# Fitting a minibinder to a WbuC cupin

How does a small helical protein grip a site that mixes charged, polar and oily groups? The target, a bacterial cupin fold metalloprotein of the WbuC family, offers a pocket where histidines and charged side chains lie beside leucines, surrounded by loops bearing prolines and exposed backbone. A binder has to cover nonpolar surface without stranding polar groups away from water.

Target sequence: MQRIDTNLLNGVTAQAKESPRLRMNHNFHGSLEAKAQRLLNALEPGTVLPVHRHPHTSETYLLLRGKIRVMFYNDAKEETESTVLDPLTGDYGVHIPAGQWHTLEVLESGSVLFEVKDGPYTPLGEDDLLI

Starting binder sequence: SEQAEIDRVTERLEKDLKVLKLLVKWQGDIHKKLGTKDSAALLKWYQKNYKELSKLYKKFSKSRGKKDLQKLNKTTMEAGSQMFI

Folding the sequences together gives this model.
Amino acid sequence: MQRIDTNLLNGVTAQAKESPRLRMNHNFHGSLEAKAQRLLNALEPGTVLPVHRHPHTSETYLLLRGKIRVMFYNDAKEETESTVLDPLTGDYGVHIPAGQWHTLEVLESGSVLFEVKDGPYTPLGEDDLLI
Amino acid sequence: SEQAEIDRVTERLEKDLKVLKLLVKWQGDIHKKLGTKDSAALLKWYQKNYKELSKLYKKFSKSRGKKDLQKLNKTTMEAGSQMFI
């Protein structure tokens, strides 16, 4: 049994701050073959995440602390919607259906998402990035 | 079967390498425009991971061995969920 508490979150945040990507996962799933992918994703301001989609899998973000904006796009590379997640205002998360183009912007240091994705892991195709 | 697992991992890794190559180019273009220490560090991170994963893929493609498969799965798990999302 492992607690998900401030000590765990702080450790992943420290790793994120040292990463060139300014983010770091803590995976609870044991392999890429797991039927559910469950992880903490600690992210810092300056995180660069390309707009992408998962054609066959959905995912759920729950923001445990901090503040992030999640942005959604159509096939024409146009932003169609965005939402700001902030647990202090009761804006906890978002569910992203399969095929939905999305990215995020980190608004506060120390932001940590809990993410759940359909498993097994399915890699992106070349057409699943808007770059 | 072992062959089915090998085929599944091989296909997954080929897709990961194609996407990672696109990300190297994408961040390379960003770094050419910005020229900052941060943009260089991120580019170097993508390049290192592309190189490492490519080496493991080539070795596995030749050996077809269980040990190389296990190393590929571990490396892909550590890199794939962090690199592409």

All structures and outcomes here are computed predictions, and none comes from an assay. Each design makes one mutation in the template, meaning the best binder so far, and is compared with it.

## Design 1: Arg12→Asn

Problem: Arg12, in the binder's first helix, lies against target Leu32, Tyr121 and Pro123 and forms a salt bridge with Glu33. What happens with a short, neutral asparagine?

Solution: Predicted binding is about the same, and the template stays. Asn12 touches only Pro123, and binder Ile85 loses a backbone hydrogen bond. New packing by binder Asp16 and Phe84 may offset these losses.

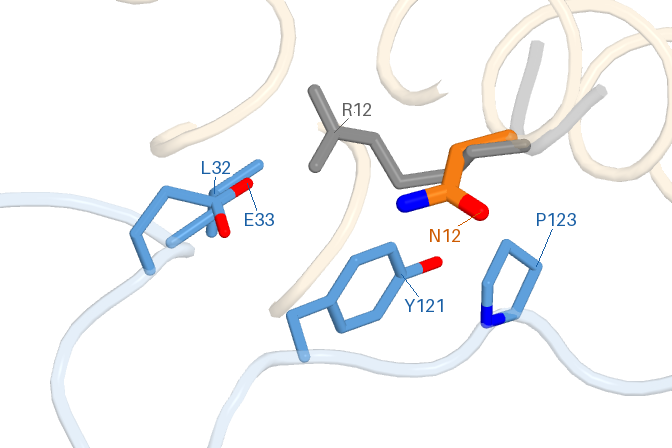
Arg12→Asn, with the old side chain gray, the new one orange, and target Leu32, Glu33, Tyr121 and Pro123 blue. In every panel, a dashed line is a polar contact in that particular model; only those that persist from model to model count as bonds in the text.

## Design 2: Lys15→Ala

Problem: Binder Lys15, a turn along the same helix, rests on target Pro123. Does trimming it to alanine matter?

Solution: The model finds little difference, so lysine stays. Ala15 still reaches Pro123, which suggests that this contact needs only the base of the side chain.

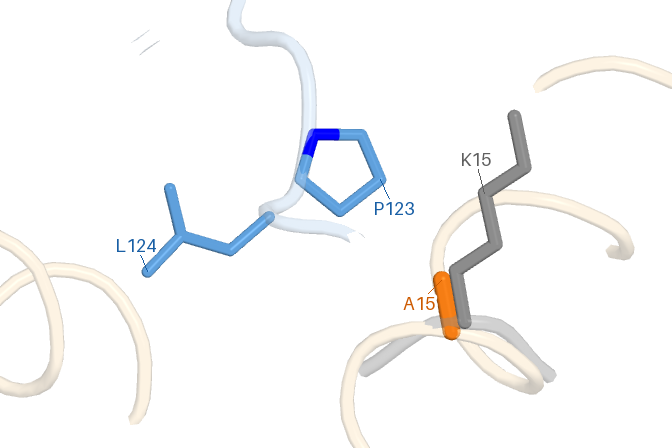
Lys15→Ala beside target Pro123 and Leu124.

## Design 3: Gln82→Lys

Problem: Gln82, in the binder's third helix, makes a backbone hydrogen bond to target Arg21. What does a positive charge do here?

Solution: The design is about as likely to bind, by the model, and is not kept. Lys82 preserves the bond, probably because a backbone interaction asks little of the side chain.

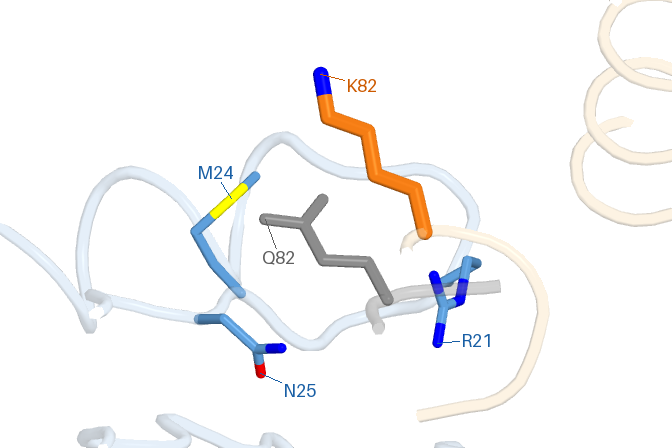
Gln82→Lys with target Arg21, Met24 and Asn25.

## Design 4: Gln82→Glu

Problem: What if that same glutamine, bonded through its backbone to target Arg21, becomes a negative glutamate?

Solution: Predicted binding is again level, and glutamine remains. Glu82 keeps the bond and forms a salt bridge with target Lys117, but also approaches the target's Glu59 and Glu115. Attraction and repulsion may cancel.

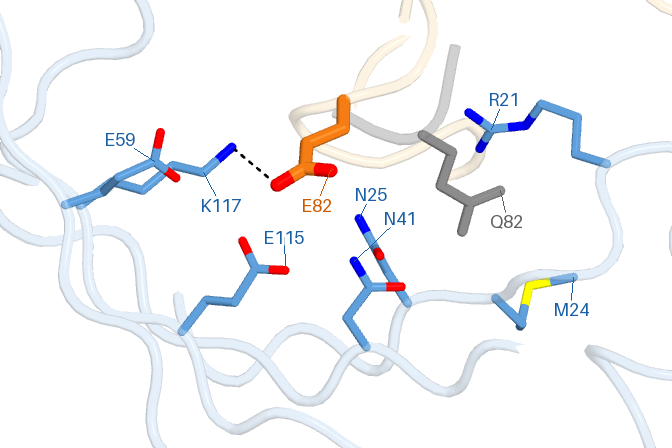
Gln82→Glu among target residues including Arg21, Glu59, Glu115 and Lys117.

## Design 5: Ser81→Ala

Problem: Binder Ser81, in the third helix, has a backbone hydrogen bond to target Asn25. What follows when alanine removes its hydroxyl?

Solution: The mutation is expected to be neutral and is set aside. Ala81 has no lasting contact with the target, so the bond to Asn25 seems to contribute little.

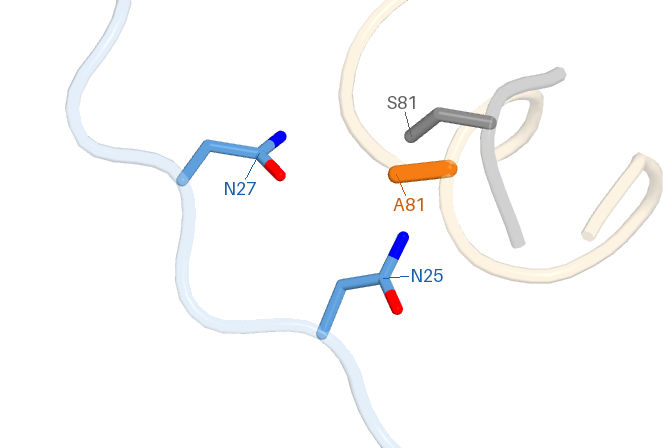
Ser81→Ala near target Asn25 and Asn27.

## Design 6: Lys15→Asp

Problem: Aspartate reverses the charge of binder Lys15, which leans on target Pro123. Is this position sensitive to charge?

Solution: Predicted binding hardly moves, and the template stands. Asp15 still meets Pro123. With lysine, alanine and aspartate faring alike, neither charge nor length appears important here.

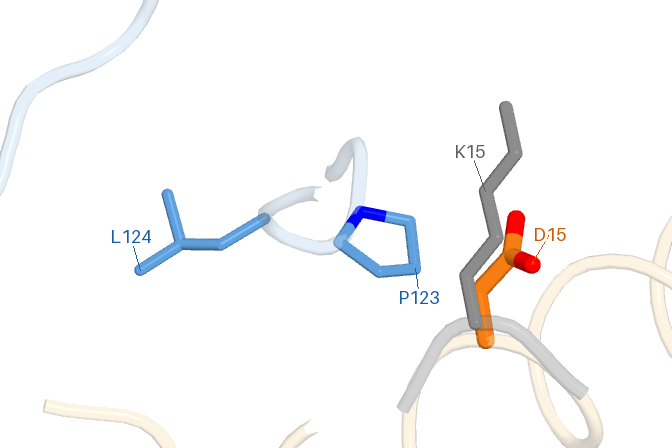
Lys15→Asp next to target Pro123 and Leu124.

## Design 7: Arg8→Gln

Problem: Arg8, early in the binder's first helix, forms a salt bridge with target Glu33. How does uncharged glutamine compare?

Solution: It is predicted to bind about equally well and is not adopted. Gln8 only grazes Glu33. Water competes for charged groups, which may explain why the salt bridge is dispensable.

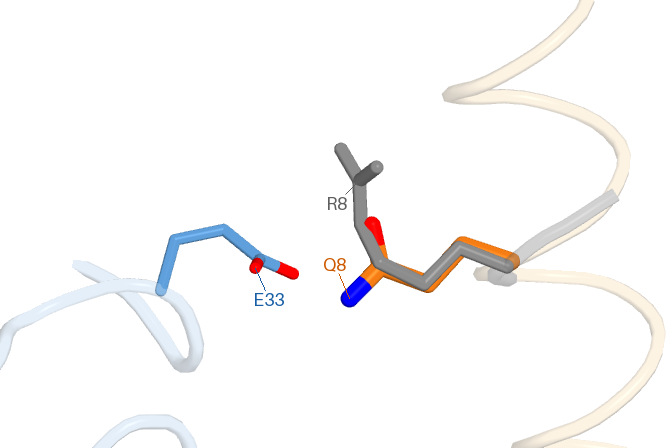
Arg8→Gln with target Glu33.

## Design 8: Asp68→Lys

Problem: Binder Asp68 sits in the third helix and makes no regular contact with the target. What does reversing its charge do?

Solution: The design is far less likely to bind, by the model, so aspartate stays. The binder can no longer be placed reliably on the target, leaving no contacts to explain the result. One possibility is that another lysine in this lysine-rich stretch unsettles the binder's own fold.

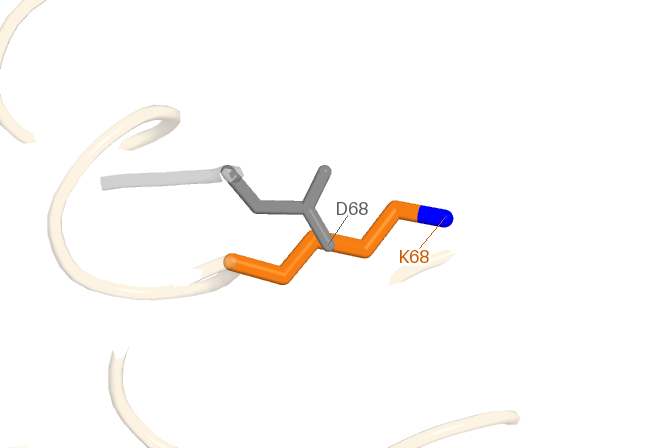
Asp68→Lys, with no target residue near enough to draw.

## Design 9: Leu42→Lys

Problem: Leu42, in the binder's second helix, packs against target Arg21 and Val48. How does lysine fare in its place?

Solution: Predicted binding is stronger, and this design becomes the template. Lys42 lies along Arg21 and donates a hydrogen bond to the backbone of target Gly46, while binder Tyr46 also reaches Arg21. A side chain that combines packing surface with a polar end may suit these loops better than a purely oily one.

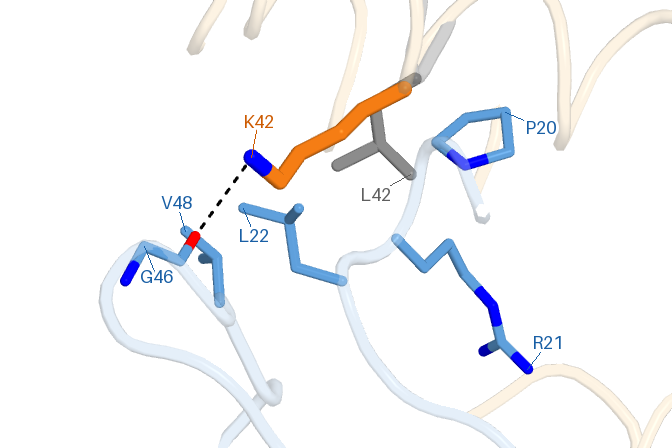
Leu42→Lys with target Pro20, Arg21, Leu22, Gly46 and Val48.

## Design 10: Leu13→Ala

Problem: Leu13, in the binder's first helix, has no persistent partner on the target. What comes of shrinking it to alanine?

Solution: The design is predicted to bind more tightly, so Ala13 joins Lys42 in the template. Ala13 also stays clear of the target, but the binder shifts position. Binder Met77 now packs against target Tyr121, and Gly80 makes a backbone hydrogen bond to it. Binder Arg12 and Asp16 release that tyrosine, and Lys15 leaves target Pro123. The smaller side chain may let the helices settle differently, handing Tyr121 from the first helix to the third.

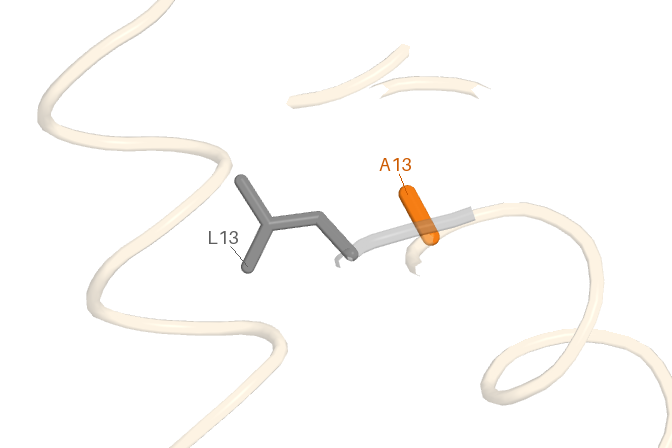
Leu13→Ala, with no target residue within drawing range.

## Design 11: Arg12→Asn

Problem: In this template, binder Arg12 touches only target Pro123. What does asparagine do in this setting?

Solution: The mutation is expected to help and is carried forward. Asn12 keeps the same contact, so the contacts do not explain the gain. Perhaps the arginine, now without its salt bridge and wider packing, no longer repays the cost of confining a long side chain. That would fit the neutral result in design 1, where it had more to lose.

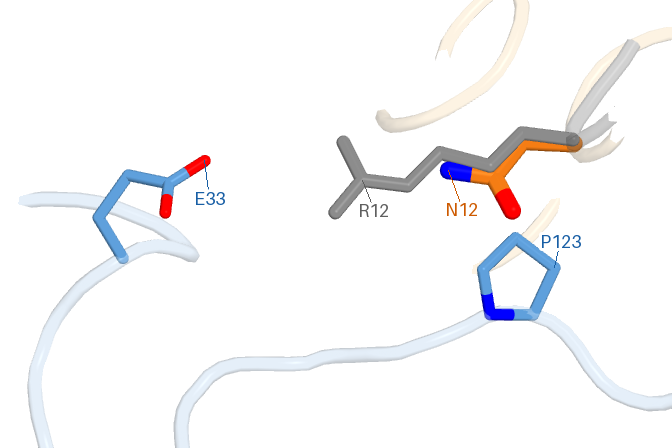
Arg12→Asn beside target Glu33 and Pro123.

## Design 12: Lys42→His

Problem: Binder Lys42 now rests on target Val48 and still bonds to the backbone of Gly46. What changes with histidine?

Solution: Predicted binding is similar, and lysine is retained. His42 packs against target Arg21 and Val48 without the hydrogen bond, while binder Asp38 meets target Leu22. The bond therefore looks replaceable, and polarity, which both residues offer and leucine lacks, may matter more.

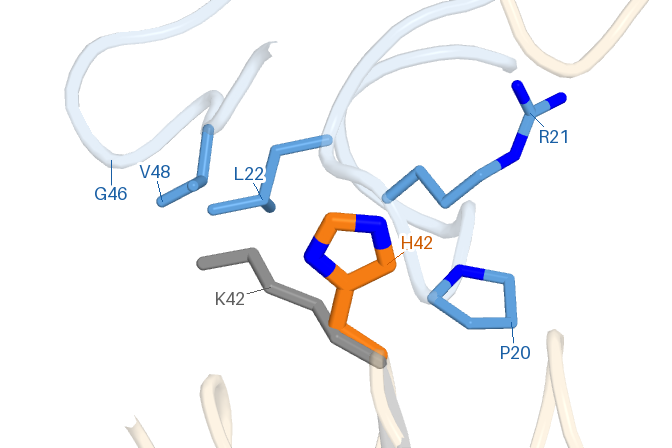
Lys42→His with target Pro20, Arg21, Leu22, Gly46 and Val48.

## Design 13: Ile85→Trp

Problem: The binder's C-terminal Ile85 nestles among target Arg23, Asn41, Leu49, Tyr61 and Leu104, with backbone hydrogen bonds to His52 and His54. How does the pocket respond to tryptophan?

Solution: By the model, binding is about as likely as before, and isoleucine stays. Trp85 relocates to target His29, Leu32, Gln37, Leu39, Lys117 and Tyr121, with backbone bonds to Arg21 and Arg23. The large ring apparently trades one set of contacts for another of similar worth.

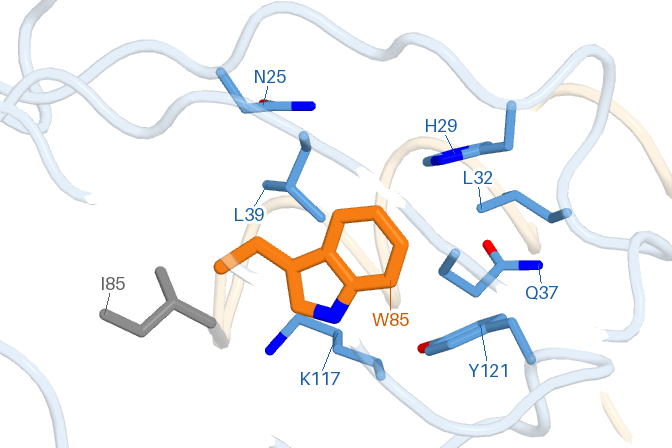
Ile85→Trp among target Asn25, His29, Leu32, Gln37, Leu39, Lys117 and Tyr121.

## Design 14: Gln82→Glu

Problem: Binder Gln82 now makes backbone hydrogen bonds to both target Arg21 and Arg23. How does glutamate fare in this template?

Solution: Predicted binding is essentially unchanged, and the template is too. Glu82 keeps both bonds, again suggesting that this position works through its main chain.

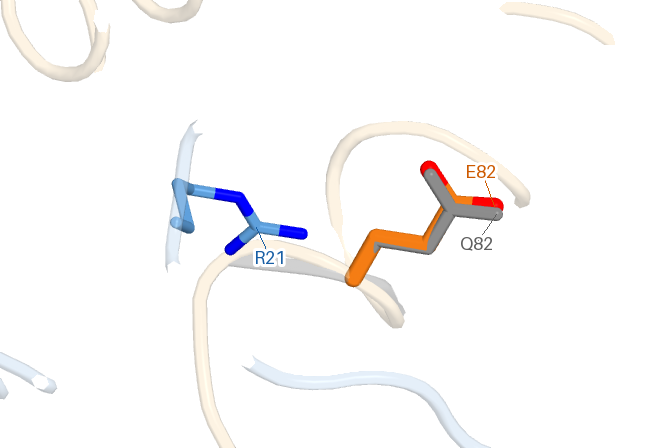
Gln82→Glu next to target Arg21.

## Design 15: Asn12→Phe

Problem: Binder Asn12 sits against target Pro123. What does an aromatic ring do there?

Solution: The mutation is expected neither to help nor to hurt, so asparagine remains. Phe12 covers target Thr122 as well as Pro123, while binder Met77 exchanges Pro123 for target Leu32. The ring may simply redistribute packing, and small size alone cannot explain asparagine's advantage over arginine in design 11.

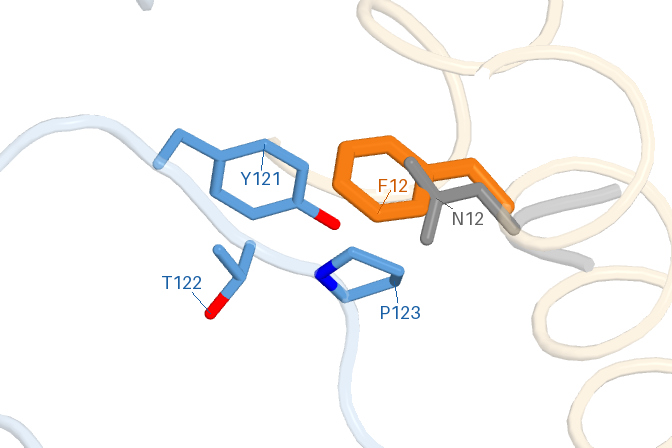
Asn12→Phe with target Tyr121, Thr122 and Pro123.

## Design 16: Phe84→Leu

Problem: Phe84, in the binder's tail, lies among target Pro50, His52, Leu124 and Leu129. What happens with leucine, also hydrophobic but smaller?

Solution: The design is predicted to bind more weakly, and phenylalanine stays. Leu84 leaves that patch and makes only a backbone hydrogen bond to target Arg21. Binder Leu23, Ala41 and Met77 also lose contacts, although Arg8, Lys15 and Tyr46 gain some. The broad, flat ring probably seats the tail in a way leucine cannot.

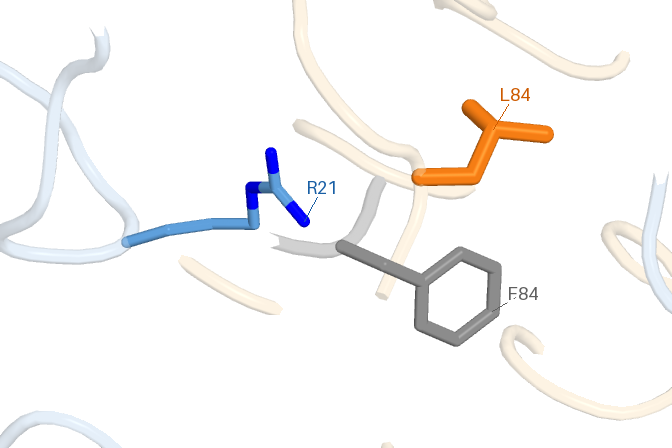
Phe84→Leu near target Arg21, with the old binder laid onto the new pose.

## What the target wants from a binder

The best overall is design 11, which carries Arg12→Asn, Leu13→Ala and Leu42→Lys. Its predicted binding is far stronger than the starting binder's, and its interface is modelled with confidence.

Final sequence: SEQAEIDRVTENAEKDLKVLKLLVKWQGDIHKKLGTKDSAAKLKWYQKNYKELSKLYKKFSKSRGKKDLQKLNKTTMEAGSQMFI

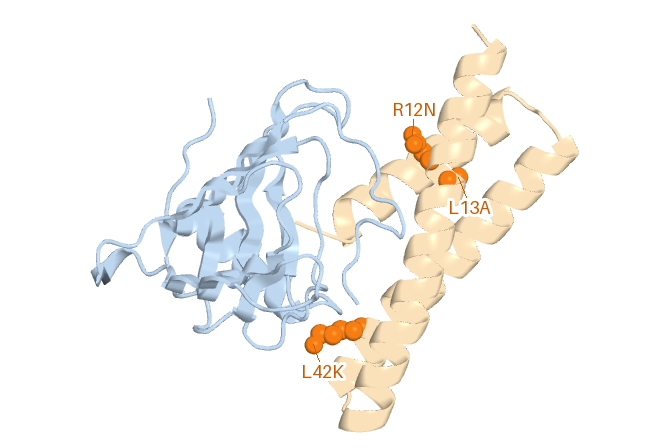
The final complex, with the target pale blue, the binder pale orange and the side chains that differ from the start as orange spheres.

The predictions favor a binder whose C-terminal end reaches into the pocket. They prefer aromatic Phe84 to leucine, and accept either isoleucine or tryptophan as the hydrophobic residue at position 85. Binder positions 80 to 83 supply backbone hydrogen bonds to target Tyr121, Arg21 and Arg23, with little preference for charge at position 82.

Around the pocket, binder Val19, Leu22, Leu23 and Trp26 cover a surface that includes target Val48, Pro50 and Leu129. Binder Ala41 and Trp45 meet target Pro20, and binder Met77 covers target Tyr121 and Pro123. These nonpolar residues are never varied, so their importance is inferred from contacts alone.

Elsewhere on the binder, the predictions favor a polar residue that can also pack at position 42 and alanine over leucine at position 13. With those in place, they prefer an uncharged residue to arginine at position 12. They argue against removing the ring at position 84, and most strongly against putting lysine in place of Asp68, even though it lies outside the interface.